Scientist: The binder covers a face of strands and neighbouring loops on a DUF6265 domain-containing protein from Sphingomonas sp.

The target sequence is MVPGLAMLAAGASSAPTMPGWMSGCWLEQKSANWTEECWTGPRAGQMMGSGRNGHGDQIQSWETMQIERGPDGGLVFYGSVKGGARVAFPMASSGPRDITFANPQHDYPQRIHYWRDGMGLKAEISQIDGSQRYGWTYQRQGAN

The starting design, a 74-residue minibinder, is GWREALRRYRRIVRGYDLSRWEFEQLLGIFFNFESFMRRNADNLSLEEQLRAIENFERQIRRALRQVERRLRRQ

Structure prediction before any mutation:
């Protein structure tokens, strides 16, 4: 008798797809203020990212990021401000062109949401309850 | 008044080593407060203006405390 088959029939699902739709370089320009974010495509369970912002020709800040598949198959976003220690945000949910990462123990932000909007990319940060919500509307650099 | 509060906190914030996320939060707080006051100040009582300024200052100080905690961990 194979009693485990009833439990397996509860709907198998694959590991979440890595968000390759985020790959490329993305820019938001608001007058002299700009923000850039770039991502490699998925390779060997990892995407590498960079972020920077500035005013005119002056850099204000930069960061490095990774999205990695962990040993349990789940995805984790990591961010490192100016080469500092990485902060982990495990995936909370995903769809075909959207993904949310969360860490309720982080000071701010606690939630990071990316999604495609037409040819563009949107990103939003907030606390877990949706408060202190701010974000970017990016256009792809380099003519898609 | 509210213009002085805005100028004061812009000067304070310039002294911080902000991440890109922290910068976006603070920029948003400044933009929301300035936009609200430019649209509405002539139609607010003094008490309502003071409450809006107090709320703005509270938001900035909370955001700066978050920055300070990150910097201490570095």
């Amino acid at each position: 008798m194979v009693p485990g088959l009833a439990m397996l029939a509860a709907g198998a699902s694959s590991a979440p797809t890595m968000p390759g739709w985020m790959s490329g370089c993305w820019l938001e320009q608001k007058s002299a203020n700009w923000t850039e974010e770039c991502w490699t495509g998925p390779r060997a369970g990892q995407m590498m990212g960079s972020g920077r912002n500035g005013h005119g020709d002056q850099i204000q800040s930069w960061e490095t990021m990774q999205i990695e598949r962990g040993p349990d198959g789940g995805l984790v976003f990591y961010g490192s401000v100016k080469g500092g220690a990485r902060v982990a945000f495990p995936m909370a949910s995903s769809g075909p062109r959207d993904i949310t990462f969360a860490n309720p123990q982080h000071d701010y932000p606690q939630r990071i949401h990316y999604w495609r909007d037409g040819m563009g990319l949107k990103a939003e940060i907030s606390q877990i309850d949706g408060s202190q919500r701010y974000g970017w509307t990016y256009q792809r650099q380099g003519a898609n | 008044g509210w213009r002085e509060a805005l100028r004061r906190y812009r000067r304070i914030v310039r002294g911080y080593d902000l991440s890109r996320w922290e910068f976006e939060q603070l920029l948003g707080i400044f933009f929301n407060f300035e936009s609200f006051m430019r649209r509405n100040a002539d139609n607010l009582s003094l008490e309502e203006q003071l409450r809006a300024i107090e709320n703005f200052e509270r938001q900035i100080r909370r955001a700066l405390r978050q920055v300070e905690r990150r910097l201490r961990r570095q």

How do they meet?

Colleague: The binder's second helix lies against the strands, with Arg20 reaching acidic residues and Trp21 among hydrophobic ones, while its third helix meets the loops. All structures and binding effects here are computed, not measured. Each step is compared with the template, the best design so far.

Scientist: With tyrosine in place of the binder's Arg20, does predicted binding go down?

Colleague: Yes, steeply, and no reliable pose emerges. Arginine forms salt bridges with the target's Glu37 and Glu63 and a hydrogen bond with its Tyr138. A neutral ring probably cannot satisfy that acidic pair.

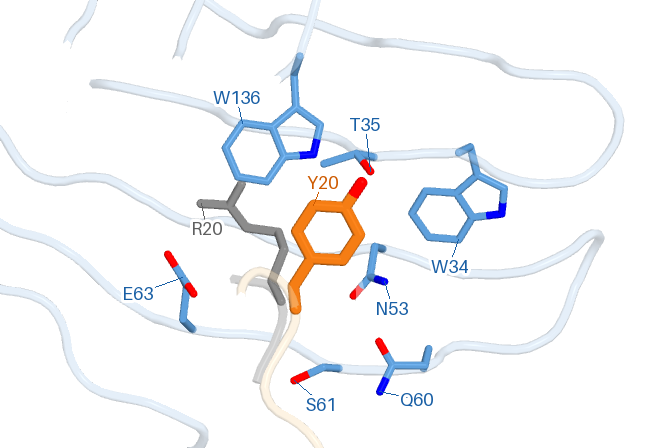
Tyrosine in place of Arg20, overlaid on the earlier pose near Asn53 and Glu63, with the old side chain gray, the new orange and target residues blue. Here and below, any dashes link polar atoms that lie close in one sampled model; only those that persist from model to model count as bonds in the text.

Scientist: Can isoleucine in place of Glu24 be regarded as beneficial?

Colleague: No, it is predicted to be inconsequential. Isoleucine still rests on the target's Trp136. Losing a hydrogen bond there may offset the removal of a negative charge near the target's Glu28.

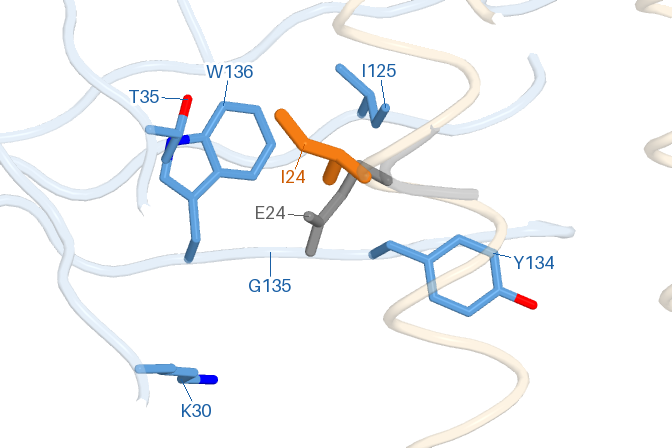
Isoleucine in place of Glu24, near the target's Tyr134 and Trp136.

Scientist: With serine in place of Asp17 and lysine in place of Arg20, is binding tightened or loosened?

Colleague: Greatly loosened, by the look of the prediction, which finds no dependable pose. Serine cannot keep aspartate's salt bridge to the target's Lys82, and lysine lacks arginine's broad, forked tip for engaging two glutamates. Either substitution could be responsible.

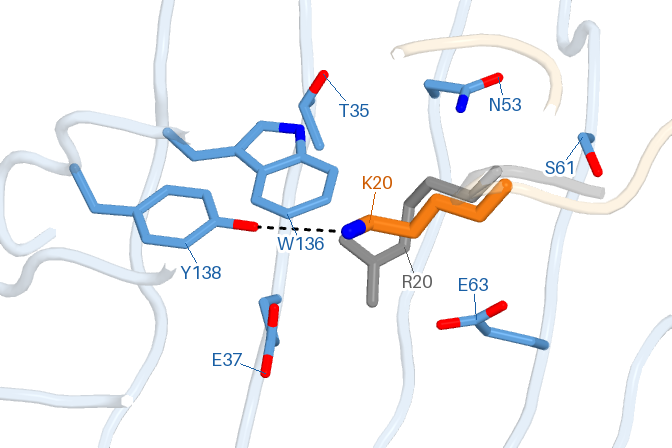
Lysine in place of Arg20, near the target's Glu37, Glu63 and Tyr138.

Scientist: Can a variant with isoleucine in place of Gln25 out-bind the template?

Colleague: No, it is predicted to fall far short, with its placement uncertain. Glutamine lies against the target's Tyr108 and Tyr134. Isoleucine is shorter and branches near the backbone, so it may fit those rings poorly.

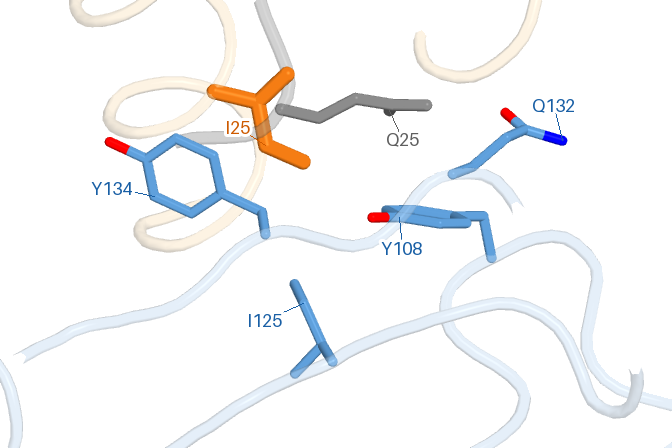
Isoleucine in place of Gln25, near the target's Tyr108 and Tyr134.

Scientist: Does binding drop with asparagine in place of Ile29 and leucine in place of Gln66?

Colleague: Yes, sharply in the prediction, and no convincing complex forms. Ile29 only grazes the target's Tyr134, while Gln66 rests on its Asp107 and Tyr108. The effects of the two substitutions cannot be separated.

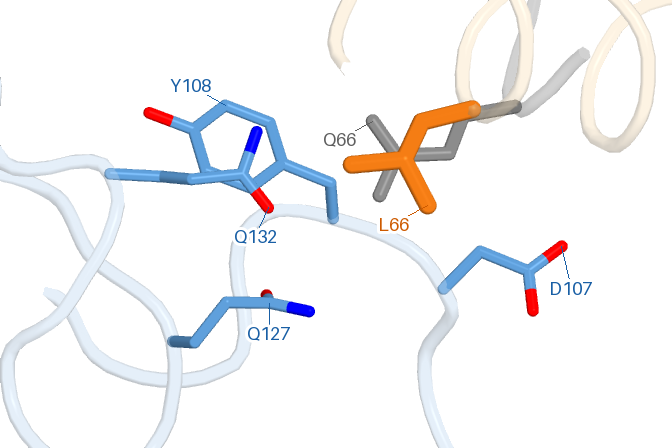
Leucine in place of Gln66, near the target's Asp107 and Tyr108.

Scientist: Is arginine in place of Phe23 helpful?

Colleague: No, it is predicted to be detrimental. Phenylalanine leans on the target's Gln60, whereas arginine hydrogen-bonds to that residue and Thr35. But the binder's Leu18 loses its backbone bond to Gln60, and its Arg20 leaves the target's Gly51 and Arg52, which may outweigh the gains.

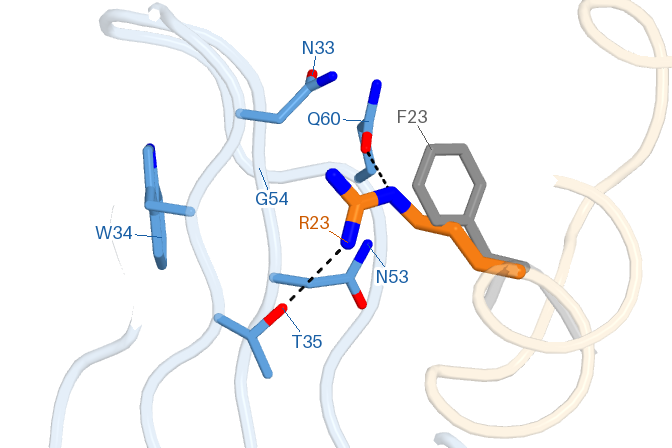
Arginine in place of Phe23, near the target's Thr35, Asn53 and Gln60.

Scientist: Do tyrosine in place of Glu24 and asparagine in place of Leu27 tighten or loosen the complex?

Colleague: They loosen it, as modelled. Tyrosine hydrogen-bonds to the target's Thr35 and touches its Asn53, Tyr134 and Trp136, while position 27 loses a faint contact with its Asn33. The binder's Trp21 comes off Trp136, so the new ring may crowd its neighbours, though neither substitution is isolated.

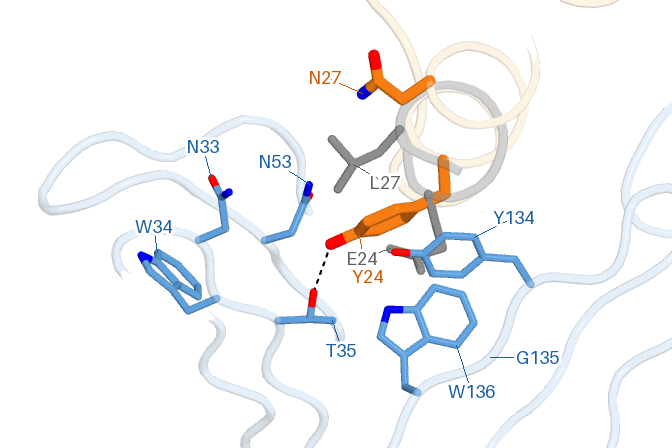
Tyrosine in place of Glu24 and asparagine in place of Leu27, near the target's Asn33, Thr35 and Trp136.

Scientist: Could alanine in place of Glu24 beat the template?

Colleague: No, its predicted binding falls short. Alanine touches the target's Tyr134 and Trp136 but cannot keep glutamate's hydrogen bond, and the binder's Arg20 loses packing against the target's Thr35, Gly51 and Arg52. So small a side chain may let the helix shift.

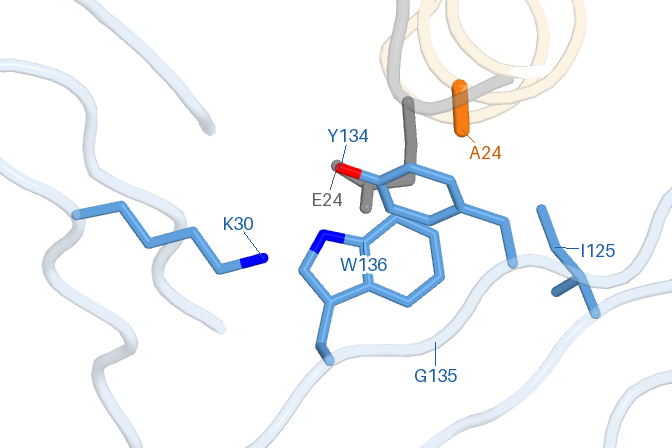
Alanine in place of Glu24, near the target's Tyr134 and Trp136.

Scientist: Does binding go down with lysine in place of Arg69?

Colleague: Yes, the predicted drop is large, leaving no trustworthy pose. Arg69 forms a salt bridge with the target's Asp107. Lysine keeps the charge, so arginine's reach or paired hydrogen bonds may matter here.

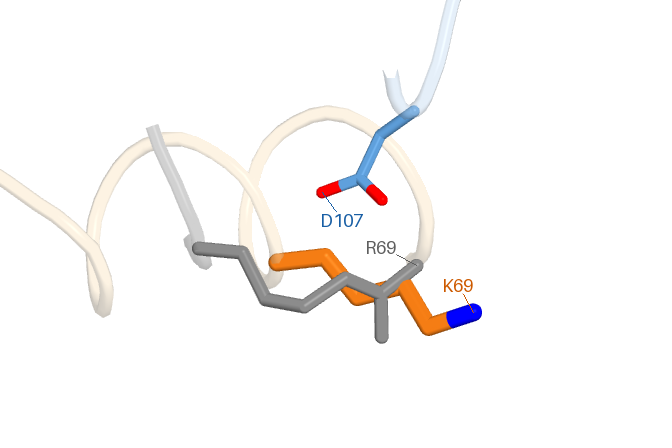
Lysine in place of Arg69, near the target's Asp107.

Scientist: Are alanine in place of Leu27 and glutamate in place of Arg69 beneficial?

Colleague: No, they are predicted to be severely detrimental, with the pose unresolved. Leu27 only brushes the target's Asn33, while glutamate would face its Asp107 with a like charge. Repulsion is plausible, but alanine may contribute.

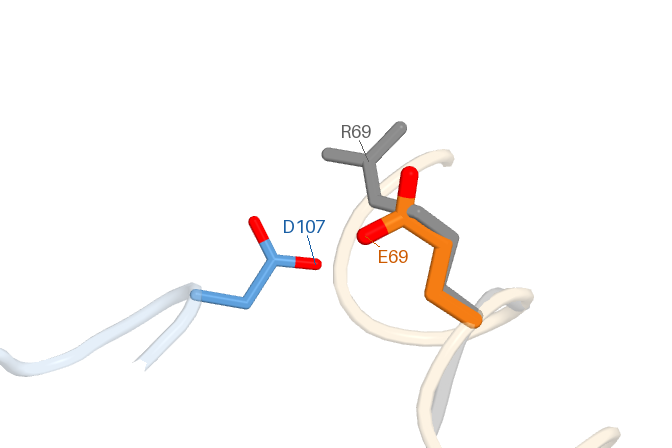
Glutamate in place of Arg69, overlaid on the earlier pose near the target's Asp107.

Scientist: With tyrosine in place of Gln25, is binding tighter or looser?

Colleague: Tighter, by the look of the prediction. Tyrosine keeps glutamine's contacts with the target's Tyr108 and Tyr134 and adds its Gln132. A long, flat side chain seems to suit this aromatic patch. This variant becomes the template.

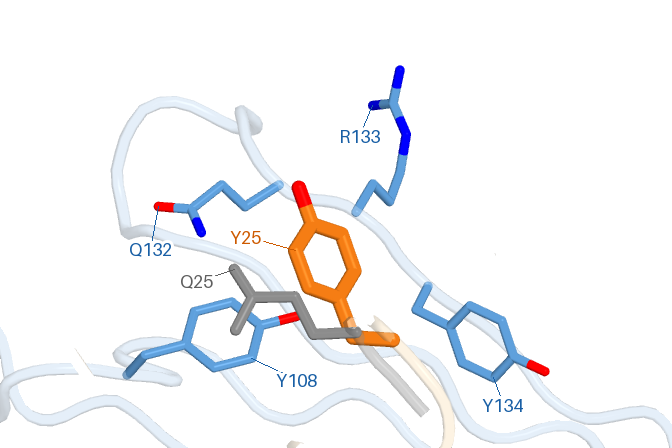
Tyrosine in place of Gln25, near the target's Tyr108, Gln132 and Tyr134.

Scientist: Can asparagine in place of Phe23 out-bind that template?

Colleague: No, it is predicted to fall short. It trades packing on the target's Gln60 for a hydrogen bond to its Asn53. The binder's Leu18 loses its backbone bond to Gln60, and its Arg20 loses a bond to the target's Thr35, perhaps costing more than is gained.

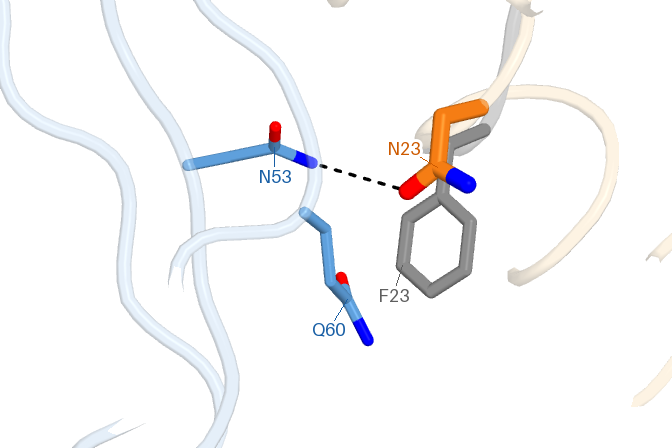
Asparagine in place of Phe23, near the target's Asn53 and Gln60.

Scientist: On this template, does isoleucine in place of Glu24 lower binding?

Colleague: Yes, drastically in the prediction, and no credible pose remains. Glu24 now hydrogen-bonds to the target's Asn53, which isoleucine cannot do. That might explain why a previously neutral substitution hurts.

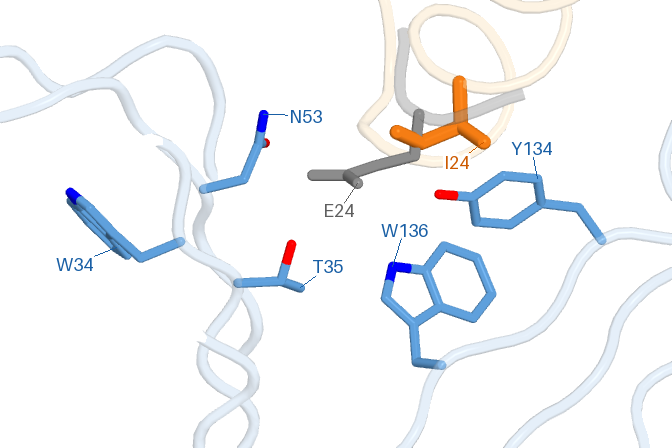
Isoleucine in place of Glu24, near the target's Asn53, Tyr134 and Trp136.

Scientist: Is there any benefit from isoleucine in place of Arg20 with valine in place of Gln74?

Colleague: No, the pair is predicted to be strongly detrimental. Isoleucine fits against the target's Gly51, Asn53 and Glu63, among others, but both salt bridges vanish. Valine loses only a marginal contact with the target's Val81, so the missing charge is the likelier cause.

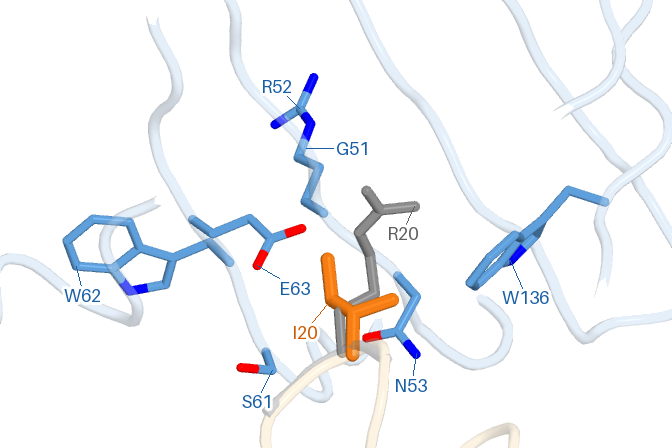
Isoleucine in place of Arg20, near the target's Gly51, Asn53 and Glu63.

Scientist: Together, do asparagine in place of Phe23 and isoleucine in place of Glu24 tighten or loosen binding?

Colleague: They are predicted to tighten it, although each alone hurts this template. Asn23 takes over hydrogen bonding to the target's Asn53, while Ile24 rests on its Tyr134 and Trp136 with no charge near its Glu28. Apparently position 24 can turn hydrophobic here once its neighbour supplies the polar partner. Both substitutions enter the template.

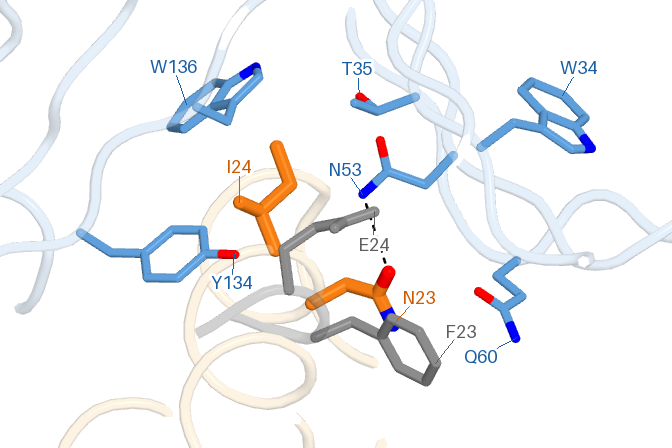
Asparagine in place of Phe23 and isoleucine in place of Glu24, near the target's Asn53, Tyr134 and Trp136.

Scientist: Can glutamate in place of Arg62 outdo this design?

Colleague: No, its predicted binding is far weaker. Arginine hydrogen-bonds to the target's Ser131 and Gln132, whereas glutamate makes no lasting contact. It is shorter and cannot donate hydrogen bonds, which probably leaves that loop unengaged.

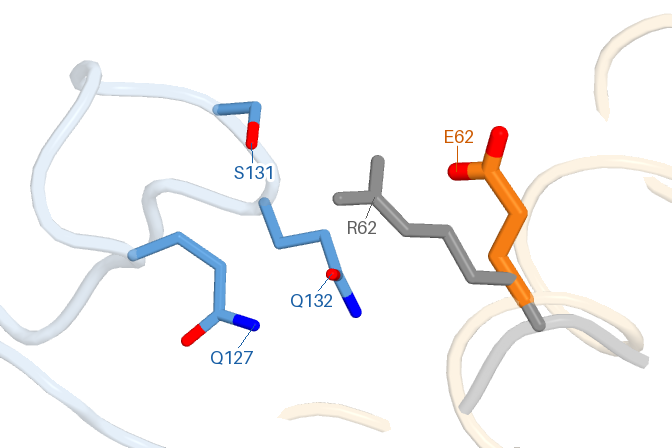
Glutamate in place of Arg62, near the target's Ser131 and Gln132.

Scientist: Does threonine in place of Ser19 bring binding down?

Colleague: No, predicted binding stays about level. Both small side chains touch the target's Val81. The binder's Arg20 and Arg69 each lose a salt bridge, so the contacts do not readily explain the tie. Serine stays.

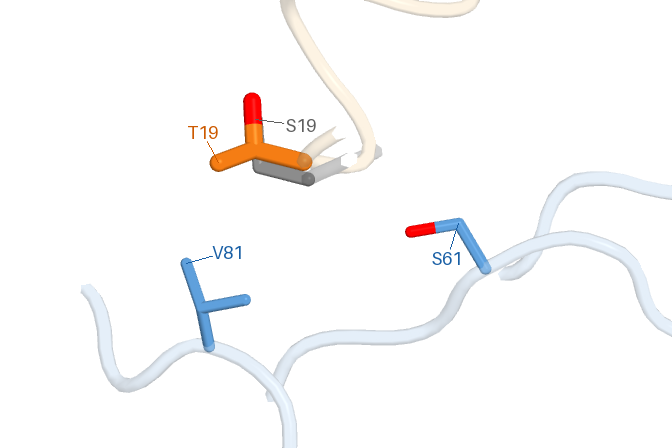
Threonine in place of Ser19, near the target's Ser61 and Val81.

Scientist: Can glutamate in place of Ser35 with valine in place of Gln66 be regarded as beneficial?

Colleague: Yes, they are predicted to be beneficial, and both are kept. Position 35 has no stable target contact before or after. Valine rests on the target's Asp107, giving up glutamine's contacts with its Tyr108 and Gln132. The binder's Arg20 gains hydrogen bonds to the target's Asn53 and Glu36 backbone, suggesting a slight reseating, but neither substitution can take the credit alone.

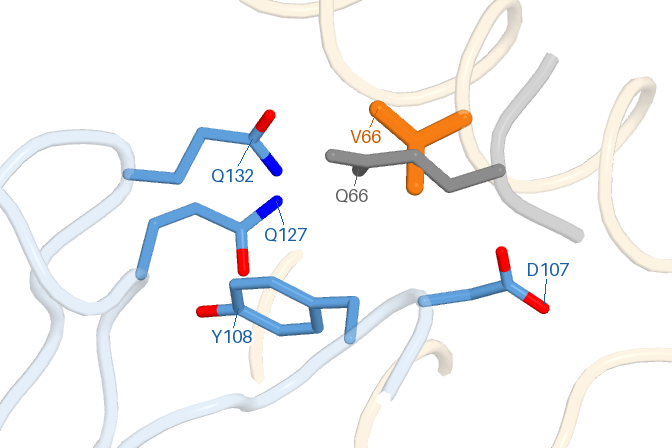
Valine in place of Gln66, near the target's Asp107, Tyr108 and Gln132.

Scientist: Which design is best overall?

Colleague: That one, carrying Asn23, Ile24, Tyr25, Glu35 and Val66. It has a confidently modelled interface and is predicted to bind far better than the starting design.

Its sequence is GWREALRRYRRIVRGYDLSRWENIYLLGIFFNFEEFMRRNADNLSLEEQLRAIENFERQIRRALRVVERRLRRQ

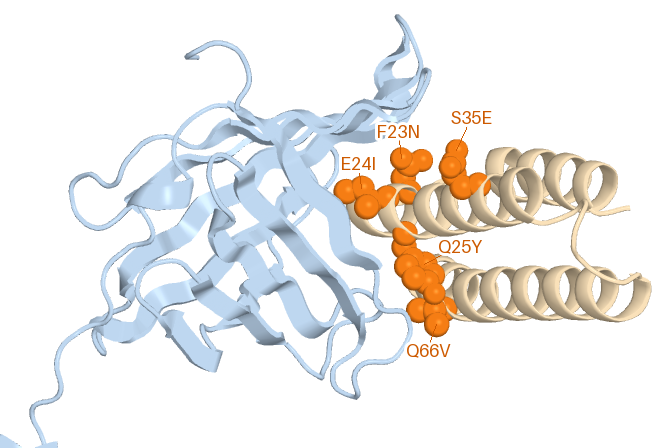
The final complex, with the target pale blue, the binder pale orange and side chains that differ from the start as orange spheres.

Scientist: What does this target want from a binder?

Colleague: The predictions favor arginine at binder position 20, pairing with the target's Glu37 and Glu63. Beside it, Trp21, never varied, sits among the target's Phe77, Pro109, Ile112, Ile125 and Trp136. They favor tyrosine at binder position 25 against the target's Tyr108 and Tyr134, and polar Asn23 together with hydrophobic Ile24. At the edges, the binder's Asp17 pairs with the target's Lys82, and third-helix arginines face its Asp107, with Arg73 supplying the final salt bridge.

They argue against replacing the binder's Arg20, putting lysine or glutamate at 69, glutamate at 62, isoleucine at 25, arginine at 23 or alanine at 24. With Tyr25 present, they also disfavor introducing Asn23 or Ile24 without the other.